User: How does a small helical binder hold a surface where clusters of positive charge sit beside greasy patches? The target is an exonuclease domain-containing protein.

Target sequence: MVFTVIDIETTGLSKHNNQITEIAAVKVKNGEIVEQFQSLVNPQTDIPKFITRLTGINNEMVKDSPTIKEILPYFIQFLGNDVFVAHNASFDFGFLEHNCQKHHNHCLENKRLCTRKLANRILPELPRKRLQDLCEYFDLTNQQAHRAMADVEVTTQVFNNFLTHLEKEEGISNIEDLIKFEMSPRRRR

Starting binder, 67 residues: QKEEKREEILEYIEQFKKQFGEVIKEDLPEWEEKGGDDEILIEEMKEDIEFQYEEVKDQLERLMEQL

Computed backbone of the complex, before any changes:
């Protein structure tokens, strides 16, 4: 099984009105990172000050970076047909899907797995499922929180822990059963 | 100076609240069409956006507490 774990940074929450400023991704094969993709992205607009305070990404950092239109063909090639994995995957996939359609008339059709939704089913007793909460739960160290590649590395470790748990405790070891589990009813709280 | 920084952060929180409302307005009808009558599925789609907003709000509130 080959997974691509992705994290993006943006200028805001709306895929229609806001822009990607960073993409980081790794390919994971047999629990190991085998390939990496990382790029800052020129959003072609000023980055609001509060976004810079939250992400550490400012106008100077991105002015000479590729635009989203320029970088997406390389990202699409990197992703291929791999399963798209992210923490809160609908956010990252939504932005990337929107931009692939808008700029390249390309539909992303990859299967998706969300580590937040997996956490809701595997760890129902954990009150919050932020990436930092999962780091604390699994005793993982994030060397540079809020940096896209560092967050991807932590998300990969969380995901690998979930895969190990699901194989041992639920007998789940293939993509279709993982997706079915992610969509399963969760405990009420 | 602290009051000026506090008011700046409050403006950021309001900007993100507005963005959250815009995302709901723009995306929720699409999710309702995809989810049909499945209220649990629609609730999970809404929680995805809410999760993203709450993470930003938490970070902004922590900045304000440091003032």
């Amino acid at each position: 099984m080959v997974f691509t774990v992705i994290d993006i940074e943006t200028t805001g929450l709306s895929k229609h009105n806001n822009q990607i400023t960073e993409i980081a991704a790794v390919k994971v094969k047999n629990g190991e990172i085998v390939e990496q993709f990382q790029s800052l992205v020129n959003p072609q607009t000023d980055i609001p000050k509060f976004i810079t305070r939250l992400t550490g990404i400012n106008n100077e950092m991105v002015k000479d970076s590729p635009t989203i239109k320029e970088i997406l063909p390389y990202f699409i090639q990197f992703l291929g047909n791999d399963v798209f994995v992210a923490h809160n995957a609908s956010f990252d996939f939504g932005f990337l899907e929107h931009n692939c359609q808008k700029h390249h008339n390309h539909c992303l059709e990859n299967k998706r797995l969300c580590t937040r939704k997996l956490a809701n089913r595997i760890l129902p007793e954990l009150p919050r499922k932020r990436l930092q909460d999962l780091c604390e739960y699994f005793d993982l160290t994030n060397q540079q929180a809020h940096r896209a590649m560092a967050d991807v590395e932590v998300t990969t470790q969380v995901f690998n822990n979930f895969l190990t748990h699901l194989e041992k405790e639920e007998g789940i070891s293939n993509i279709e059963d993982l997706i079915k589990f992610e969509m399963s009813p969760r405990r009420r709280r | 100076q602290k009051e000026e920084k506090r008011e700046e952060i409050l403006e950021y929180i309001e900007q993100f609240k507005k963005q959250f409302g815009e995302v709901i307005k723009e995306d929720l009808p699409e999710w309702e069409e995809k989810g049909g009558d499945d209220e649990i599925l629609i609730e999970e789609m809404k929680e995805d956006i809410e999760f993203q907003y709450e993470e930003v709000k938490d970070q902004l509130e922590r900045l304000m507490e440091q003032l």

Reply: It has to pair charges while covering nonpolar surface. The starting binder's first helix lies along the target's Leu13 and Phe50, and its second faces the target's arginines, including Arg116 and Arg130. The structures and effects on binding described here all come from prediction, not laboratory measurement. Each design is compared with the template, the best binder so far.

User: Suppose the binder gets phenylalanine in place of Gln15 and aspartate in place of Glu47. What happens to binding?

Reply: Predicted binding decreases. Phe15 reaches the target's Gly12 and Phe50, and Asp47 keeps the salt bridge to target Arg186 while adding Arg116 and Asn120. However, binder Asp48 loses some contact with the target's Asn88 and Ser90, which may outweigh the gains. Both edits are dropped.

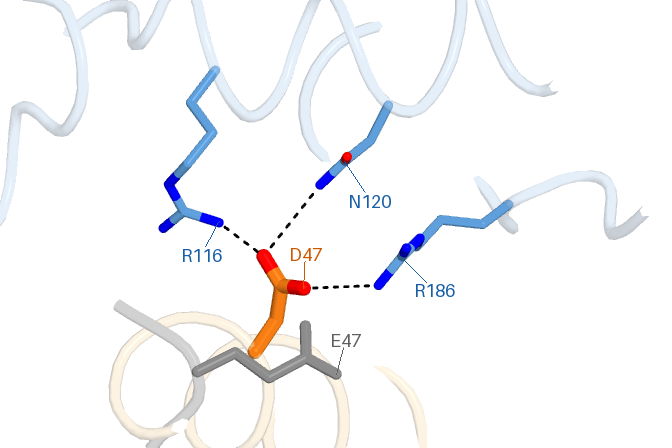
Aspartate in place of Glu47 near Arg116, Asn120 and Arg186, with the old side chain gray, the new one orange and target residues blue. Dashes in these pictures mark polar contacts in a single prediction; the description keeps to bonds found in a majority of the models.

User: Do phenylalanines in place of Tyr12 and Gln19, lysine in place of Glu30 and arginine in place of Asp58 strengthen the hold?

Reply: No, predicted binding gets far weaker, with no reliable placement of the binder. Asp58 pairs with the target's Arg128 and Arg130, so reversing its charge plausibly causes repulsion. Phenylalanine also lacks the amide with which Gln19 bonds to the backbone of target Leu13. The template stays.

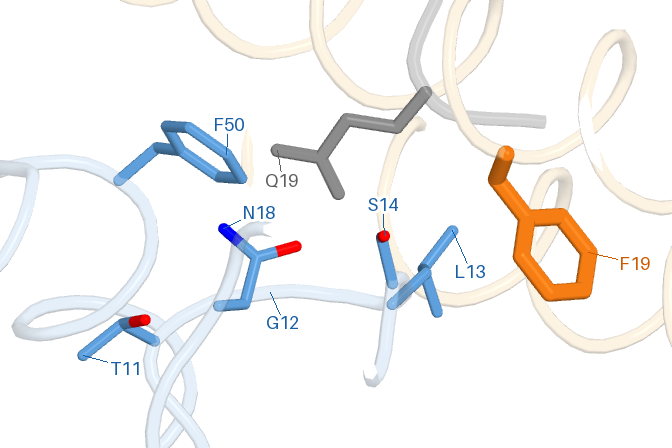
Phenylalanine in place of Gln19, near the target's Gly12, Leu13 and Ser14.

User: Would valine in place of Phe51 make binding worse or better?

Reply: Worse, by prediction. The ring lies against the target's His87, Asn88, Arg116, Lys129 and Arg130, whereas valine reaches only Arg116. Long basic side chains offer nonpolar surface as well as charge, and valine seems too small to cover it. Phe51 stays.

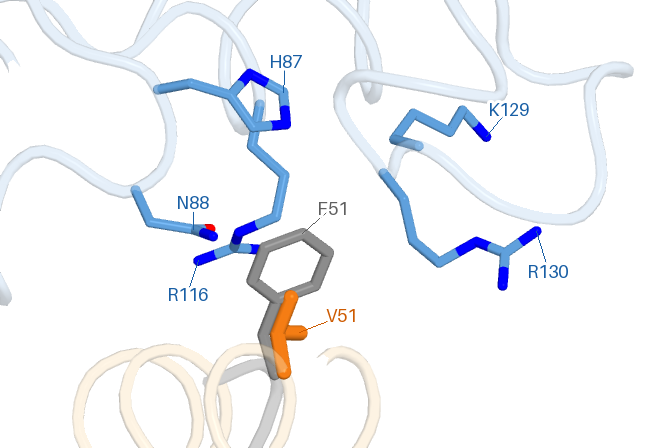
Valine in place of Phe51, among the target's His87, Asn88, Arg116, Lys129 and Arg130.

User: Is affinity intact with aspartate in place of Glu8, valine in place of Glu44, lysine in place of Tyr53 and arginine in place of Leu63?

Reply: No, predicted affinity drops sharply, and the binder's position becomes uncertain. Valine cannot keep Glu44's salt bridge to target Arg121, and Arg63 would bring positive charge near target Arg53. Either could contribute, and none of these edits is kept.

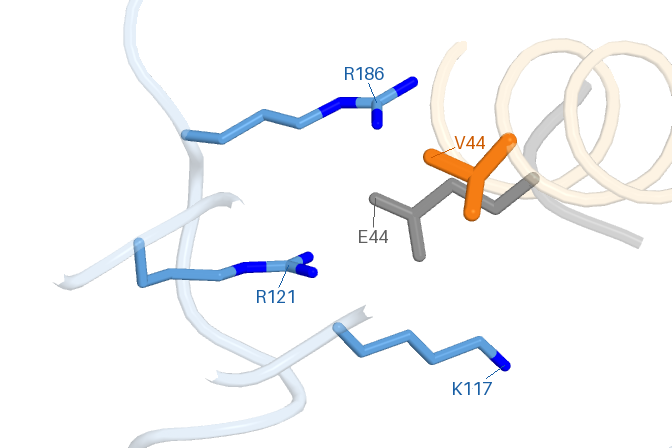
Valine in place of Glu44, laid onto the earlier design's pose near the target's Lys117, Arg121 and Arg186.

User: What happens with leucine in place of Glu8 and isoleucine in place of Leu63?

Reply: Predicted binding decreases greatly, with no dependable pose, so the template stays. Glu8 has no lasting target contact and Leu63 only grazes target Arg53, so the contacts do not explain this.

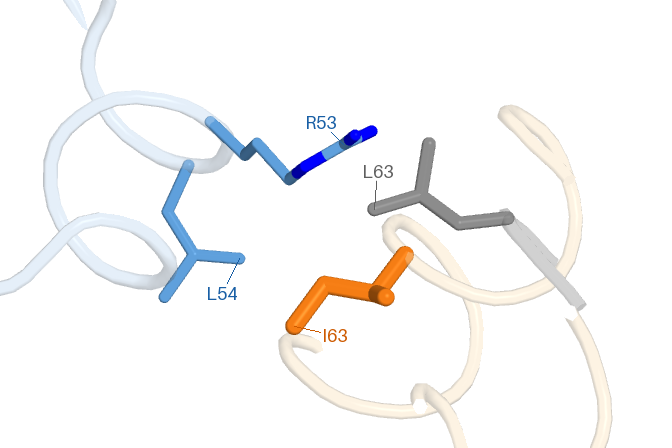
Isoleucine in place of Leu63, near the target's Arg53 and Leu54.

User: Does tyrosine in place of Glu47 strengthen the hold?

Reply: No, binding is predicted to weaken. Glutamate forms a salt bridge with target Arg186, which the neutral ring merely brushes. Losing that charge pair is the likely cost, and Glu47 stays.

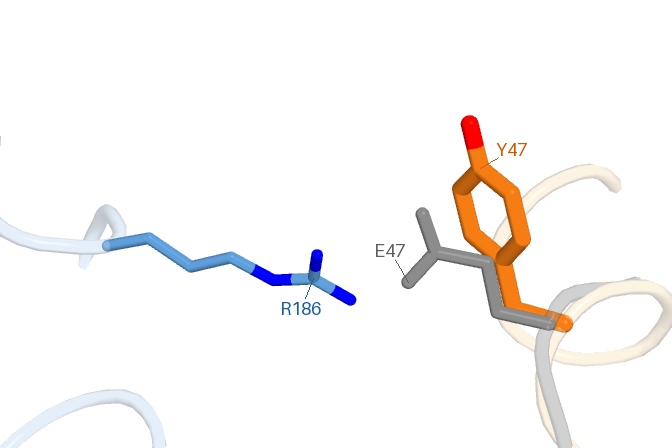
Tyrosine in place of Glu47, beside the target's Arg186.

User: Would glutamine in place of Glu30 be worse or better?

Reply: Neither, in the prediction. Gln30 turns a faint contact with target Lys15 into a hydrogen bond, while binder Lys34 comes near the like-charged target Arg112. These may offset each other. The template keeps Glu30.

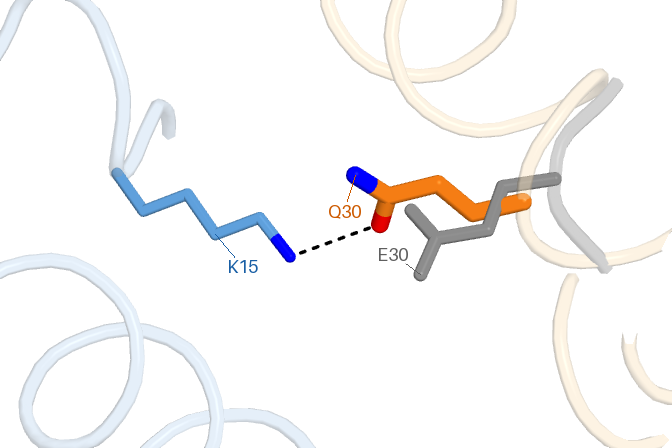
Glutamine in place of Glu30, beside the target's Lys15.

User: Does affinity survive aspartate in place of Glu22, glutamine in place of Glu26, threonine in place of Phe51 and lysine in place of Gln59?

Reply: No, computed affinity falls steeply, and no trustworthy pose emerges. Threonine is about as small as valine, so losing the Phe51 ring is a reasonable suspect, though the other edits may contribute. All are dropped.

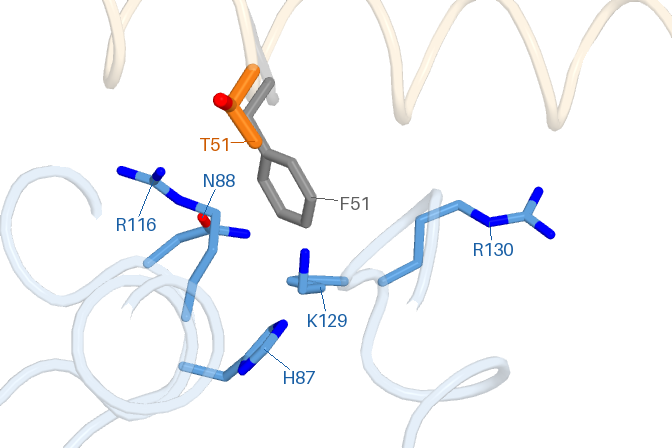
Threonine in place of Phe51, near the target's His87, Asn88, Arg116, Lys129 and Arg130.

User: What happens to binding with glutamate in place of Asp27?

Reply: Predicted binding increases, and this design becomes the template. Aspartate skims the target's Lys15 and His16, and glutamate skims only Lys15, so contacts offer little explanation. Glutamate generally suits helices better, which may help.

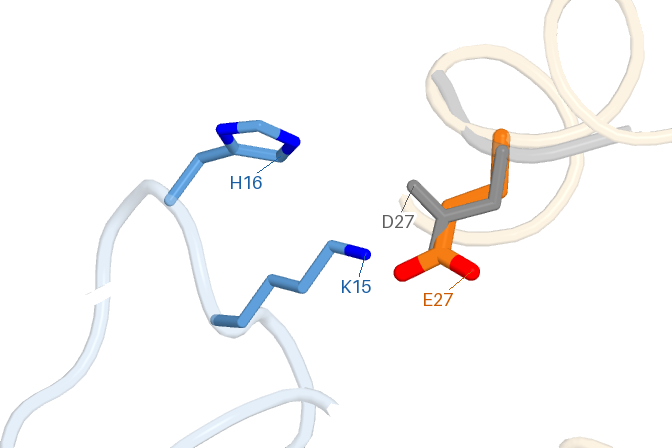
Glutamate in place of Asp27, near the target's Lys15 and His16.

User: Do isoleucine in place of Gln19 and glutamine in place of Asp58 strengthen the hold?

Reply: No, modelled binding gets far weaker, with no credible placement. Isoleucine cannot hydrogen-bond to the backbone of target Leu13, and neutral glutamine cannot form salt bridges with target Arg128 and Arg130. These binder positions have only changed together, so their effects cannot be separated. Neither edit is kept.

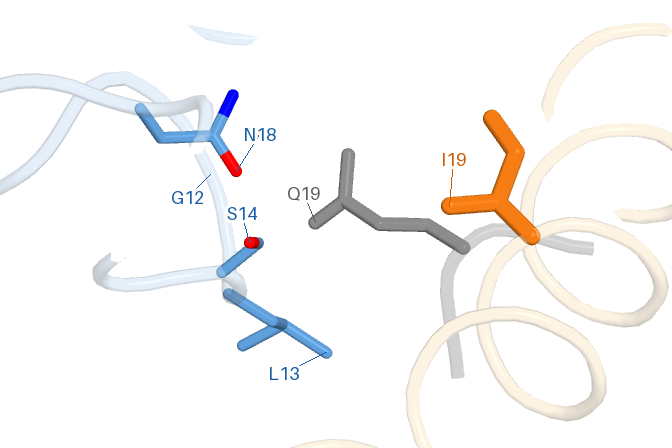
Isoleucine in place of Gln19, near the target's Gly12, Leu13, Ser14 and Asn18.

User: Would glutamine in place of Glu50 make the binder worse or better?

Reply: Neither is predicted. Both side chains lack steady contact with the target, so this charge appears dispensable. The template is unchanged.

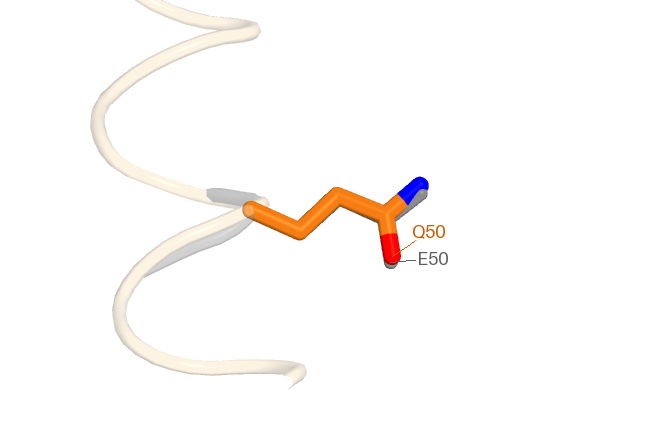
Glutamine in place of Glu50, with no target residue close enough to draw.

User: Is affinity intact with alanine in place of Phe20, glutamine in place of Glu26, arginine in place of Lys57 and isoleucine in place of Leu63?

Reply: Predicted affinity actually increases, and all four edits enter the template. Ile63 settles against target Arg53, and Ala20 grazes target Leu13 as phenylalanine does. Gln26 rests on target His16 without glutamate's hydrogen bonds to Ser14 and Asn17, while Arg57 sits near the like-charged target Arg128. Better packing may outweigh those costs, but no single edit can be credited. Gln26 and Ile63 also appear in much weaker predicted designs, so their company evidently matters.

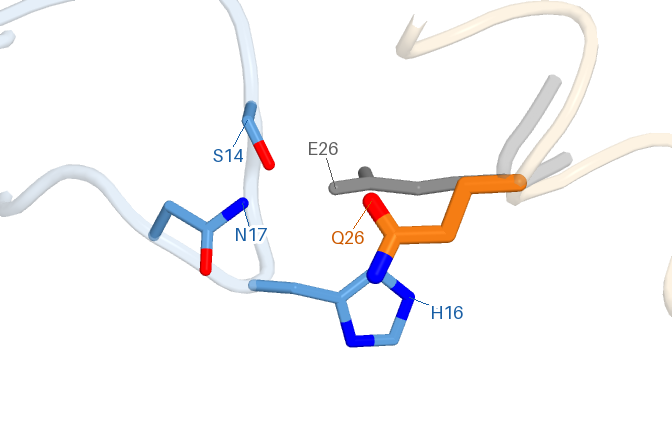
Glutamine in place of Glu26, near the target's Ser14, His16 and Asn17.

User: What happens with aspartate in place of Ala20, aspartate in place of Glu47, glutamine in place of Val56 and arginine in place of Gln59?

Reply: Predicted binding decreases greatly, so the template stays. Asp20 loses touch with target Leu13, and Asp47 trades target Arg186 for Arg116. Gln56 presses on target Leu54, while Arg59 keeps glutamine's contacts with the target's Leu54 and His146. Extra polarity beside the leucines may be costly, though the contacts change little for so large a fall.

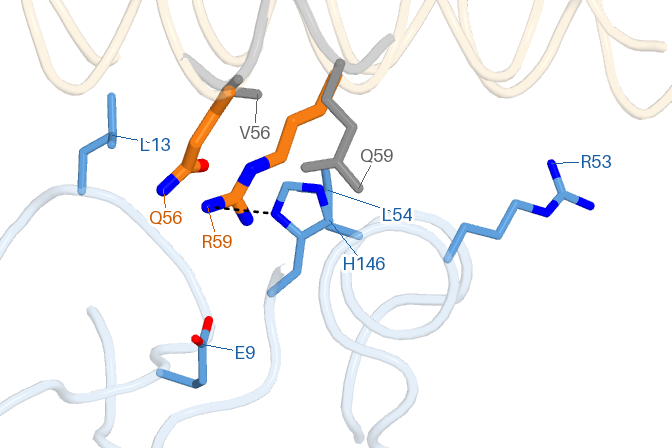
Arginine in place of Gln59 and glutamine in place of Val56, near the target's Leu13, Leu54 and His146.

User: Do lysine in place of Glu27 and valine in place of Gln59 strengthen the hold?

Reply: No, predicted binding gets far weaker, and the binder sits differently. Lys27 loses contact with target Lys15, perhaps through repulsion. Val59 leaves the target's Leu54 and His146 for Phe50. Neither edit is carried forward.

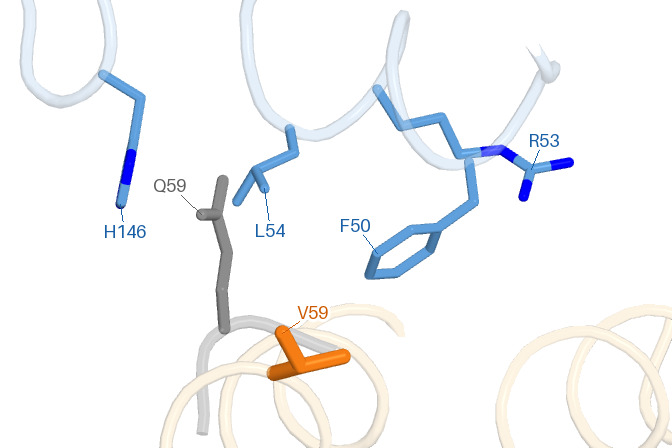
Valine in place of Gln59, near the target's Phe50, Arg53, Leu54 and His146.

User: Would alanine in place of Val23, isoleucine in place of Glu44, histidine in place of Phe51 and asparagine in place of Leu60 be worse or better?

Reply: Far worse, by prediction, with the pose unresolved. Alanine offers the target's Leu13 and Ser14 less surface, isoleucine cannot pair with its Arg121, histidine brings a smaller, more polar ring, and asparagine puts an amide by its Leu54. Any could matter, and the template stays.

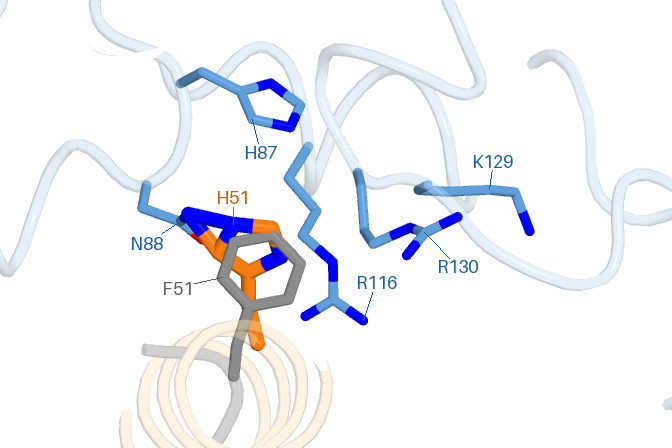
Histidine in place of Phe51, near the target's His87, Asn88, Arg116, Lys129 and Arg130.

User: Do leucine in place of Phe16 and glycine in place of Gln59 leave affinity intact?

Reply: Predicted affinity actually rises, and this becomes the template. Leu16 keeps contact with target Leu13 but releases Phe50, which binder Glu8 and Ile9 now meet. Glu8 also pairs with target Lys49. Gly59 gives up target His146 and scarcely reaches Leu54, and binder Gln19 loses its bond to the Leu13 backbone. The smaller residues may let the helices reseat, though neither edit is isolated.

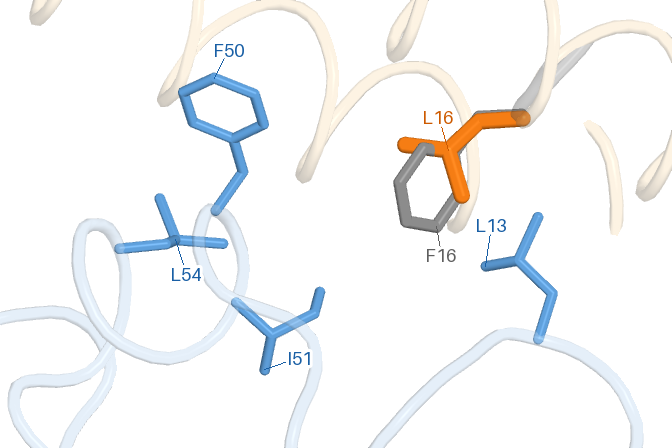
Leucine in place of Phe16, near the target's Leu13, Phe50, Ile51 and Leu54.

User: Which design is best overall, and what does this target want?

Reply: That last design is predicted to bind far better than the start, with a confidently modelled interface. It carries Leu16, Ala20, Gln26, Glu27, Arg57, Gly59 and Ile63.

Final sequence: QKEEKREEILEYIEQLKKQAGEVIKQELPEWEEKGGDDEILIEEMKEDIEFQYEEVRDGLERIMEQL

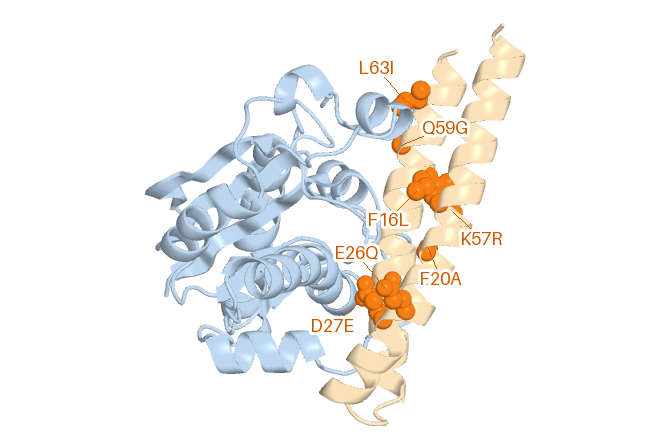
The final complex, with the target pale blue, the binder pale orange and side chains that differ from the start as orange spheres.

The predictions favor a large aromatic ring at binder position 51 and glutamate at 47 and 27, where single edits give the clearest evidence. They also favor keeping the acids Glu44, Asp48 and Asp58 opposite the target's arginines, and the amides Gln19 and Gln52 beside its Asn18 and Asn88, although those positions change only in groups or not at all.

In the best model, binder Ile9, Tyr12, Leu16, Val23, Val56 and Leu60 supply mostly nonpolar cover for the target's Leu13, Phe50 and Leu54. Smaller residues fit at binder positions 16, 20 and 59 in the combinations tried, and positions 30 and 50 each tolerate glutamine. The predictions argue against shrinking Phe51, removing the acids that pair with arginines, or putting positive charge at 27 or 58, at least alongside the edits that accompany it here.